# Mutating a minibinder against a Dyadobacter lipocalin-like domain-containing protein

The target was a lipocalin-like domain-containing protein from Dyadobacter.

Target sequence: MRKLFVLCLIVLFTSCKDKDNSSTPEPDYAPEFAGTYSTTTVAGIETTVQDWVVTNTDKNILAIDYTKSIKITTSGTTLTAVQIRKLKDVKVTSADSFTINEVVDVEQTTQGALTQKLEGTAAKITNASGTPQINVTIKFTNSGGGAPTEEYLEFKKK

Starting minibinder: MSVRELRQLIFSVYRLAKRYNNDPENRSLRRQLRKQMRRLVSAVRDDDDDDDDEDEDEEERRVRRFARELIRELKKLFGNRLPDIDVN

Structure prediction before any mutation:
């Protein structure tokens, strides 16, 4: 009996949200994420730089210009492949989190156009060096088929 | 072969090489890598013959040089695992 009352109280506090919008605006957390972020991976002859330019475009909505630059170098000669993804409907879920769930056209320098679905969750932290950082896991699914790929990325603010 | 097609072939060879390096027991990857490396070698050899143009596009010369260096590095890397890869 007493245990059931405690469960009822917990349920009463969960997800009971009244959407009250008439005169009390909800917080807009999107500006918290604005800025330029980067991550670099070096593996053998490959250097991959992934850059995000994050802008707040509407209440709790972000746009991300996502550039992935893959450089391969042999004996001082470098070739570069670039992929560009423009995310337009990134949904901020809290002061330090957002979700990605959209289909994008990928602009590529090495192959023709590609369409991908990006699904991910992101968390903003202050890293050990005191720098703002966005940690994200993104699943990439090509529209033409094949197994999804998944990346965990740590984007440090520039 | 155009410079654009050569760049695409270079990156195709490179991606296959990475996948094979991470999965060296995969015979399908090995066959694909061997095939694409032979194409790359052939593309580089054929271009050596034909253009006497000293003003040939600097990008084209750079891409060809990259291709030759990549072939050399991949032969070093996979020589023990792909004994038949030499450009035959």
């Amino acid at each position: 009996m007493r245990k059931l009352f405690v469960l009822c109280l917990i349920v009463l506090f969960t997800s009971c949200k009244d959407k009250d919008n008439s005169s009390t605006p909800e917080p807009d957390y999107a500006p918290e994420f604005a800025g330029t972020y980067s991550t670099t991976t070096v593996a053998g002859i490959e250097t991959t730089v992934q850059d995000w330019v994050v802008t707040n475009t509407d209440k709790n909505i972000l746009a991300i210009d996502y550039t992935k630059s893959i450089k391969i170098t042999t004996s001082g000669t470098t070739l570069t492949a670039v992929q560009i993804r423009k995310l337009k409907d990134v949904k901020v879920t809290s002061a330090d989190s957002f979700t990605i769930n959209e289909v994008v056209d990928v602009e590529q320098t090495t192959q023709g156009a590609l369409t991908q679905k990006l699904e991910g969750t992101a968390a903003k932290i202050t890293n050990a060096s005191g720098t703002p950082q966005i940690n994200v896991t993104i699943k990439f699914t090509n529209s033409g088929g094949g197994a999804p790929t998944e990346e965990y990325l740590e984007f440090k603010k520039k | 072969m155009s410079v654009r097609e050569l760049r695409q072939l270079i990156f195709s060879v490179y991606r296959l090489a990475k996948r094979y390096n991470n999965d060296p027991e995969n015979r399908s990857l090995r066959r694909q890598l061997r095939k694409q490396m032979r194409r790359l070698v052939s593309a580089v050899r054929d271009d050596d013959d034909d253009d006497d143009d000293e003003d040939e596009d600097e990008e084209e010369r750079r891409v060809r040089r990259f291709a030759r260096e990549l072939i050399r590095e991949l032969k070093k890397l996979f020589g023990n695992r792909l004994p038949d890869i030499d450009v035959n």

Every structure and outcome here was computed, and no affinity was measured.

## Mutant 1

Isoleucine in place of the binder's Val63, leucine in place of Phe66 and isoleucine in place of Leu70: predicted binding deteriorated versus the incumbent, the best design so far. Phe66, on helix 3, had rested against the target's Ile72, Thr74, Thr77, Thr78 and Leu79, while the other two only grazed the surface. Losing that broad ring was the likeliest cause, but the mutant could not be placed reliably on the target.

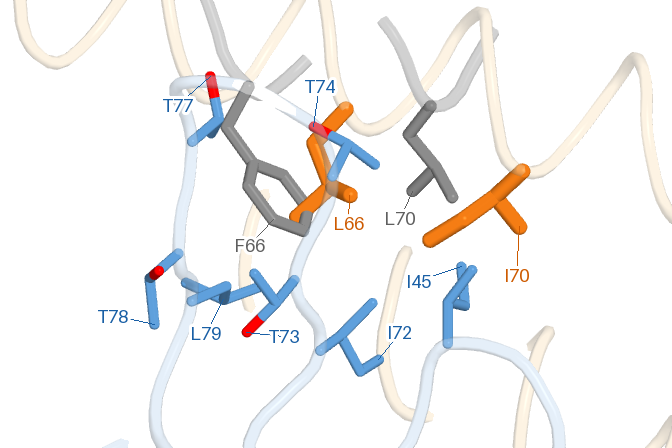
Leucine for Phe66 and isoleucine for Leu70 near target Ile45, Ile72, Thr74 and Leu79, with old side chains gray, new ones orange and target residues blue. Here and below, any dashes link polar atoms that lie close in one sampled model; some don't hold up in repeat predictions, and the text doesn't count them.

## Mutant 2

Valine in place of Phe66 and alanine in place of Glu69 gave a binder predicted to be looser than the incumbent. No dependable pose emerged. Both original residues had leaned on the target's Thr74, so shortening them together probably left that strand poorly covered.

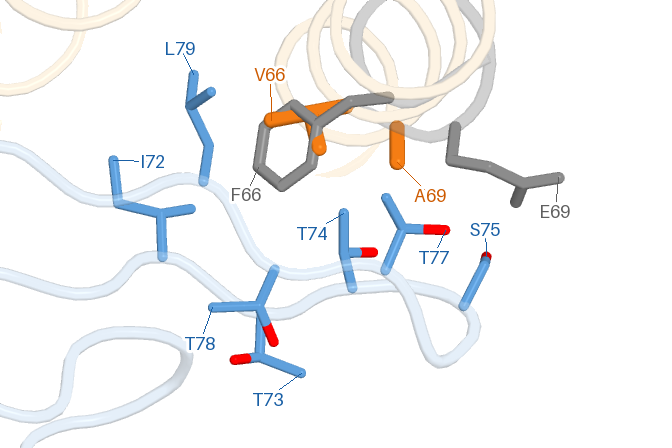
Valine for Phe66 and alanine for Glu69 beside target Ile72, Thr74, Thr77 and Leu79.

## Mutant 3

With glutamine in place of Arg7, histidine in place of Phe11 and tyrosine in place of Phe66, the modelled interaction was undermined. Arg7 had been peripheral, but Phe11, on helix 1, had covered the target's Ile72, Leu79, Thr80, Ala81 and Thr110. Both substituted rings were more polar, which may have suited this largely hydrophobic patch badly, although the pose was too uncertain to tell.

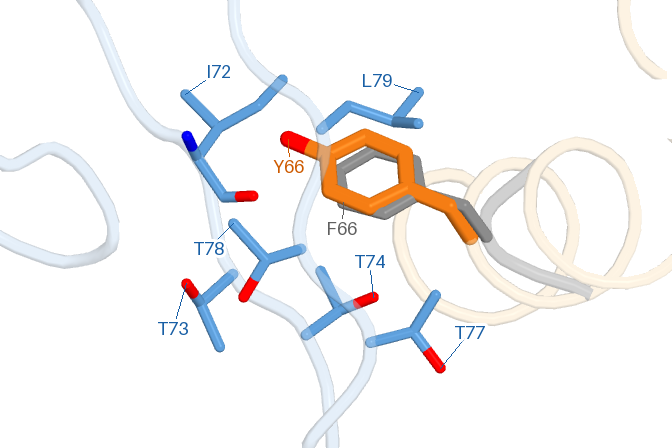
Tyrosine for Phe66, overlaid on the earlier design's pose, near target Ile72, Thr74, Thr77 and Leu79.

## Mutant 4

The predicted interface with phenylalanine in place of Arg15 and alanine in place of Glu60 was far better than the incumbent's. Arg15, on helix 1, had only brushed the target's Thr110 and Gln111, whereas the new ring settled against Ile70, plausibly extending the hydrophobic contact one helical turn beyond Phe11. Position 60 made no lasting contact in either form, though an indirect contribution could not be excluded. Both mutations were carried forward.

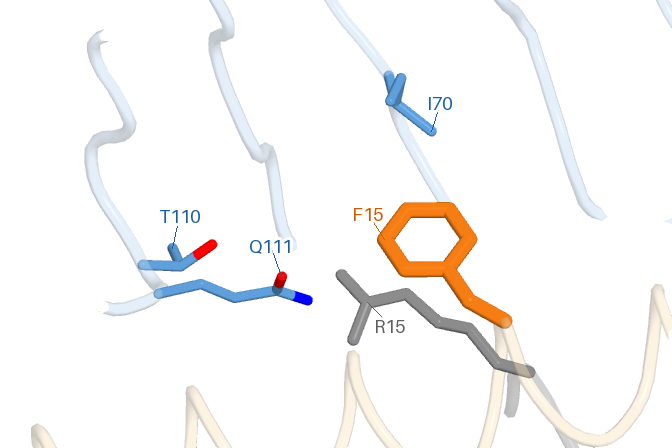
Phenylalanine for Arg15 with target Ile70, Thr110 and Gln111.

## Mutant 5

Tyrosine in place of Phe11 and asparagine in place of Arg19: predicted binding fell sharply from that of the new incumbent. The tyrosine gained a hydrogen bond to the backbone of the target's Thr80 but gave up Ile72, and the binder's Tyr14 lost Ile45. Asn19 also dropped the arginine's faint contact with the target's Gly146 and Ala147. One hydrogen bond seemed poor payment for the lost hydrophobic packing.

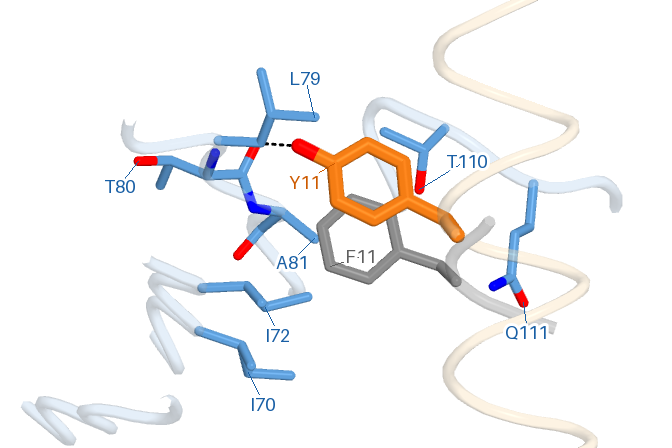
Tyrosine for Phe11 among target Ile72, Leu79, Thr80, Ala81 and Thr110.

## Mutant 6

Methionine in place of Phe11 and asparagine in place of Phe15 made a much looser binder in the prediction. Methionine kept the target's Ile72 and Ala81 but not Leu79, Thr80 or Thr110, and Asn15 let go of Ile70. The binder's Glu69 also lost a hydrogen bond to the target's Ser75. A flexible chain and a small amide apparently could not cover what two rings had.

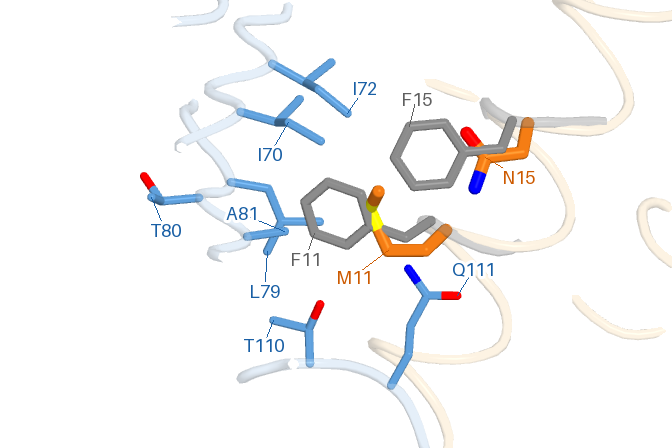
Methionine for Phe11 and asparagine for Phe15 facing target Ile70, Ile72, Leu79 and Ala81.

## Mutant 7

Phenylalanine in place of Ile10 and histidine in place of Arg62 weakened the computed interaction. The larger residue at 10 reached the target's Ile72 as well as Leu79, but His62 lost the arginine's contact with Thr77. Meanwhile the binder's Phe66 came away from Ile72 and Thr73, and Tyr14 from Ile45. The extra ring may have crowded its neighbours, disturbing more packing than it added.

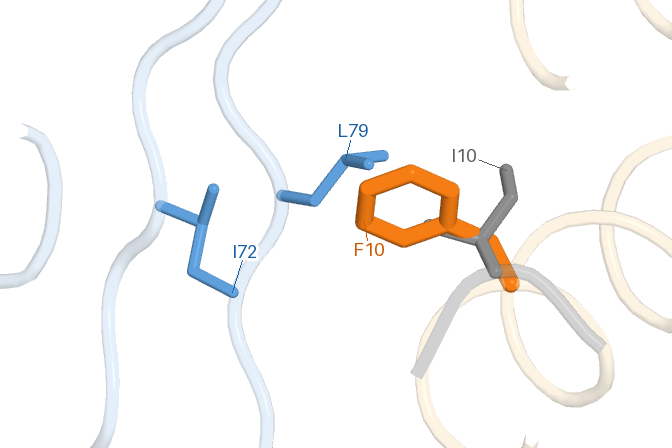
Phenylalanine for Ile10 against target Ile72 and Leu79.

## Mutant 8

For lysine in place of Arg19, leucine in place of Phe66 and alanine in place of Leu70, the predicted interface was far poorer than the incumbent's. The model found no convincing pose. Arg19 and Leu70 had been marginal contacts, so suspicion again fell on removing the ring that spanned the target's Ile72, Thr73, Thr74, Thr77 and Leu79.

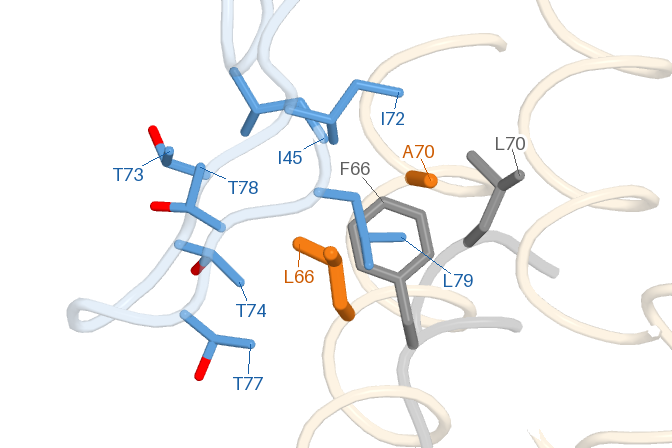
Leucine for Phe66 and alanine for Leu70 near target Ile45, Ile72, Thr74 and Leu79.

## Mutant 9

Arginine in place of Phe11, lysine in place of Arg19 and leucine in place of Phe66: predicted binding deteriorated steeply. The mutant had no reliable placement. It lacked both rings that had shared the target's Ile72 and Leu79, and a charge at 11 would presumably have been costly to bury there.

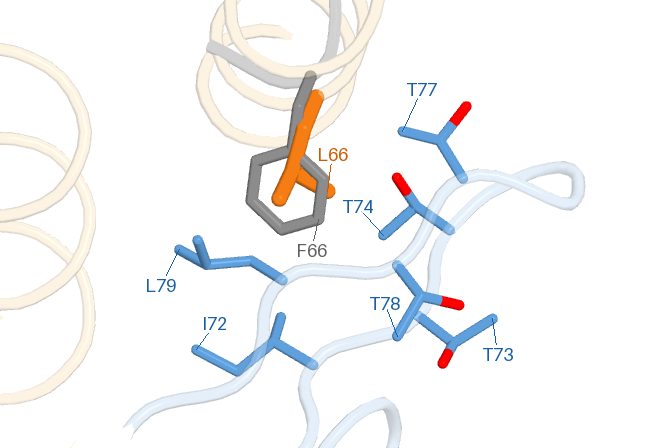
Leucine for Phe66 beside target Ile72, Thr73, Thr74, Thr77 and Leu79.

## Mutant 10

Serine in place of Phe11 and arginine in place of Lys18 yielded a binder predicted to be far looser than the incumbent. Its position on the target was unresolved. Arginine could in principle have preserved the salt bridge from Lys18 to the target's Glu46, so the tiny, polar serine at the centre of the interface looked the more damaging mutation.

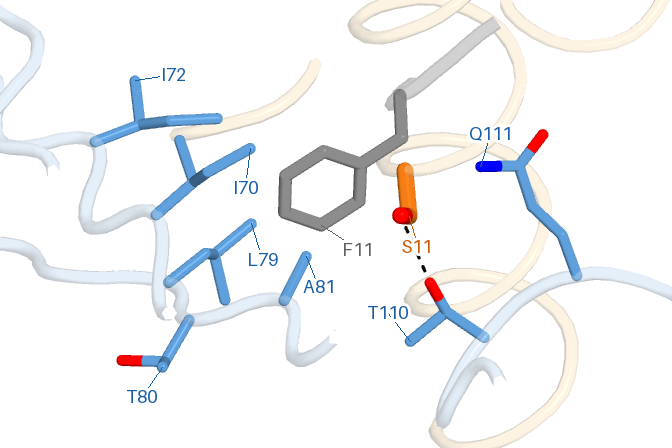
Serine for Phe11 opposite target Ile72, Leu79, Ala81 and Thr110.

## Mutant 11

With lysine in place of Arg7, arginine in place of Ile10 and tyrosine in place of Phe66, the modelled interaction was badly undermined. Again no trustworthy pose was found. The swap at 7 was conservative, but Ile10 and Phe66 had both touched the target's Leu79, an unlikely partner for an added charge or hydroxyl.

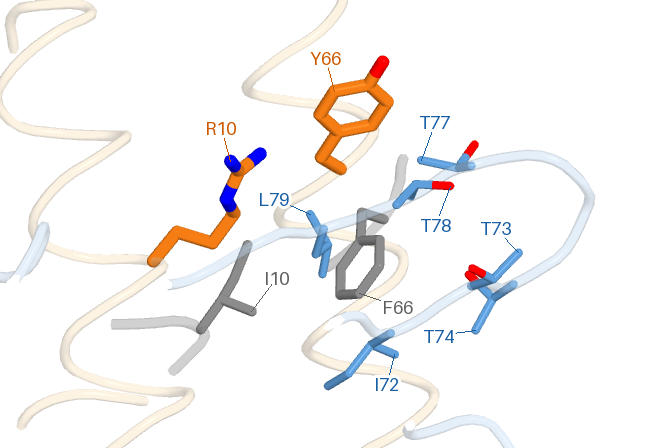
Tyrosine for Phe66 and arginine for Ile10 around target Ile72, Thr77 and Leu79.

## Mutant 12

The computed interface with alanine in place of Phe66 and phenylalanine in place of Glu69 was much worse than the incumbent's. Ala66 merely skimmed the target's Thr74, Thr77 and Leu79. Phe69 kept the contact with Thr74 but lost the glutamate's packing and hydrogen bond with Ser75. A ring one turn along the helix evidently did not make up for the missing one.

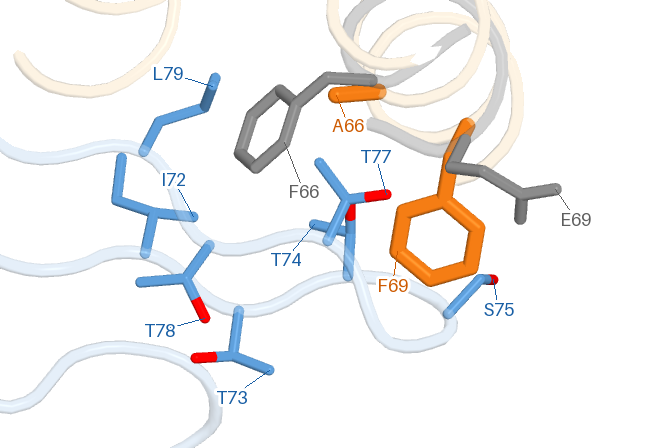
Alanine for Phe66 and phenylalanine for Glu69 near target Thr74, Ser75, Thr77 and Leu79.

## Mutant 13

Serine in place of Arg65, threonine in place of Phe66 and histidine in place of Glu69: predicted binding dropped far below the incumbent's. Thr66 held only the target's Leu79, His69 kept Thr74 without Ser75, and Ser65 lost a glancing contact with Thr77. Helix 3 seemed to have surrendered much of its footing.

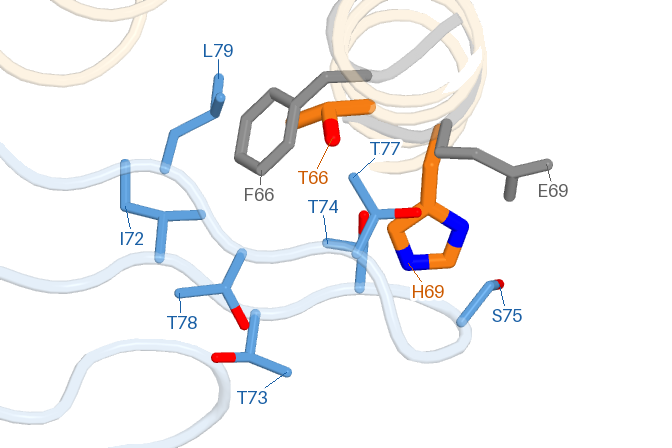
Threonine for Phe66 and histidine for Glu69 near target Thr74, Ser75 and Leu79.

## Mutant 14

Alanine in place of Ser42, histidine in place of Phe66 and asparagine in place of Asp86 produced a much looser predicted binder. Positions 42 and 86 stayed off the target. His66 retained Ile72, Thr73, Thr77 and Leu79, lost Thr74, and hydrogen-bonded to the backbone of Thr77. These modest changes hardly explained so large a fall, though burying a polar ring may have contributed.

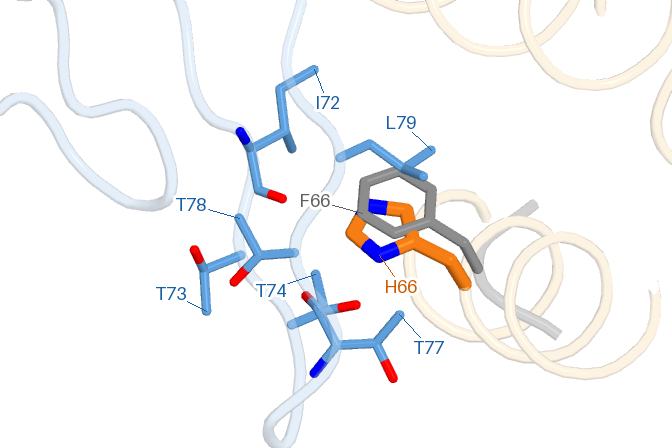
Histidine for Phe66 with target Ile72, Thr73, Thr74, Thr77 and Leu79.

## Mutant 15

With lysine in place of Gln8 as the only mutation, the modelled interaction was reinforced. This helix 1 glutamine had lain against the target's Thr110 and Gln111, and the lysine packed against Thr110 alone, so the contacts did not account for the gain. Lysine's greater helix propensity was one possible reason. The mutant became the incumbent.

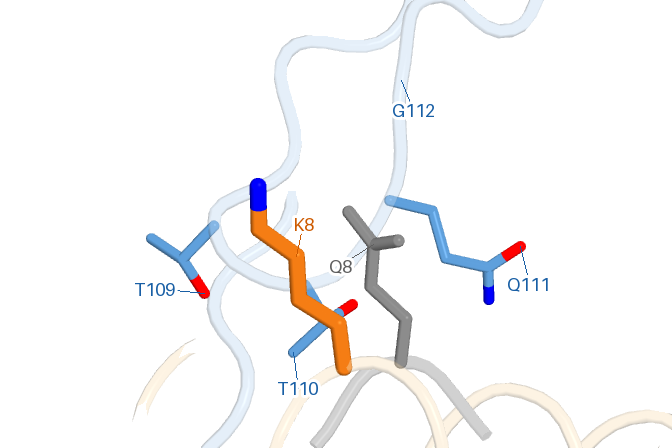
Lysine for Gln8 beside target Thr110 and Gln111.

## Mutant 16

The predicted interface with arginine in place of Leu6, lysine in place of Ser12 and leucine in place of Glu73 was better than the incumbent's. Lys12 lay along the target's Gln111, which serine had scarcely reached. Leu73 just met the target's Thr74, Arg6 made no lasting contact, and the binder's Arg62 regained Thr77. The longer side chain at 12 was a plausible contributor, but it was not tested alone. All three mutations were kept.

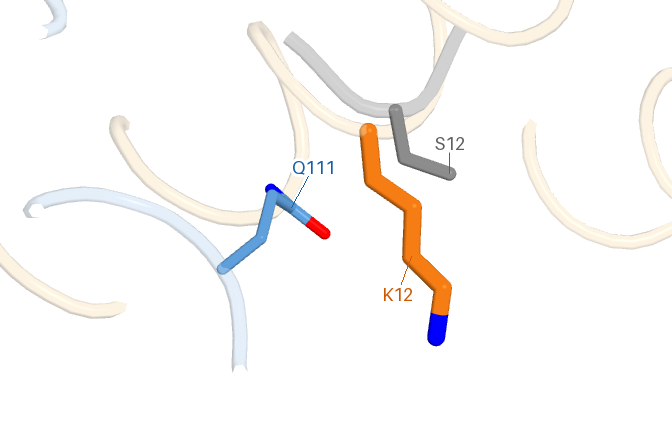
Lysine for Ser12 next to target Gln111.

## The best design and what the target wants

Mutant 16 was the best overall, with a confidently modelled interface and predicted binding far better than at the start. It carried Arg6, Lys8, Lys12, Phe15, Ala60 and Leu73.

Final minibinder: MSVRERRKLIFKVYFLAKRYNNDPENRSLRRQLRKQMRRLVSAVRDDDDDDDDEDEDEEARRVRRFARELIRLLKKLFGNRLPDIDVN

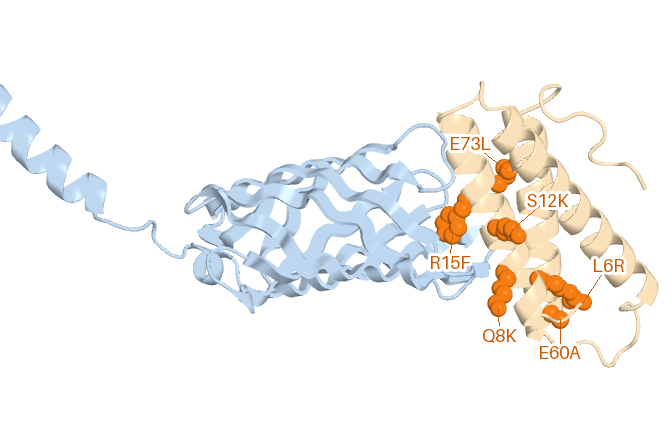
The final complex, with the target pale blue, the binder pale orange and side chains that differ from the start as orange spheres.

The predictions favored a nonpolar, aromatic core laid across the target's strands. The binder's Phe11 and Phe66 shared the target's Ile72 and Leu79, Ile10 also touched Leu79, and Phe15 finally covered Ile70, Ala81 and Gln111. The binder's Tyr14, never mutated, packed against Ile45 and Ile72 and hydrogen-bonded to Glu46.

At the rim they favored long polar side chains: the binder's Lys8 and Lys12 along the target's Thr110–Gln111 loop, Lys18 paired with Glu46, Arg62 on Thr77 and Glu69 on Thr74. The binder's Asp23 added a hydrogen bond to the backbone of Ala147.

They disfavored smaller or more polar residues at binder positions 11, 15 and 66, even when these made a new hydrogen bond, and a ring or charge at 10. Those mutations always came with others, so the case for keeping Phe11 and Phe66, the strongest of these, rested on every replacement appearing in a mutant with poorer predicted binding.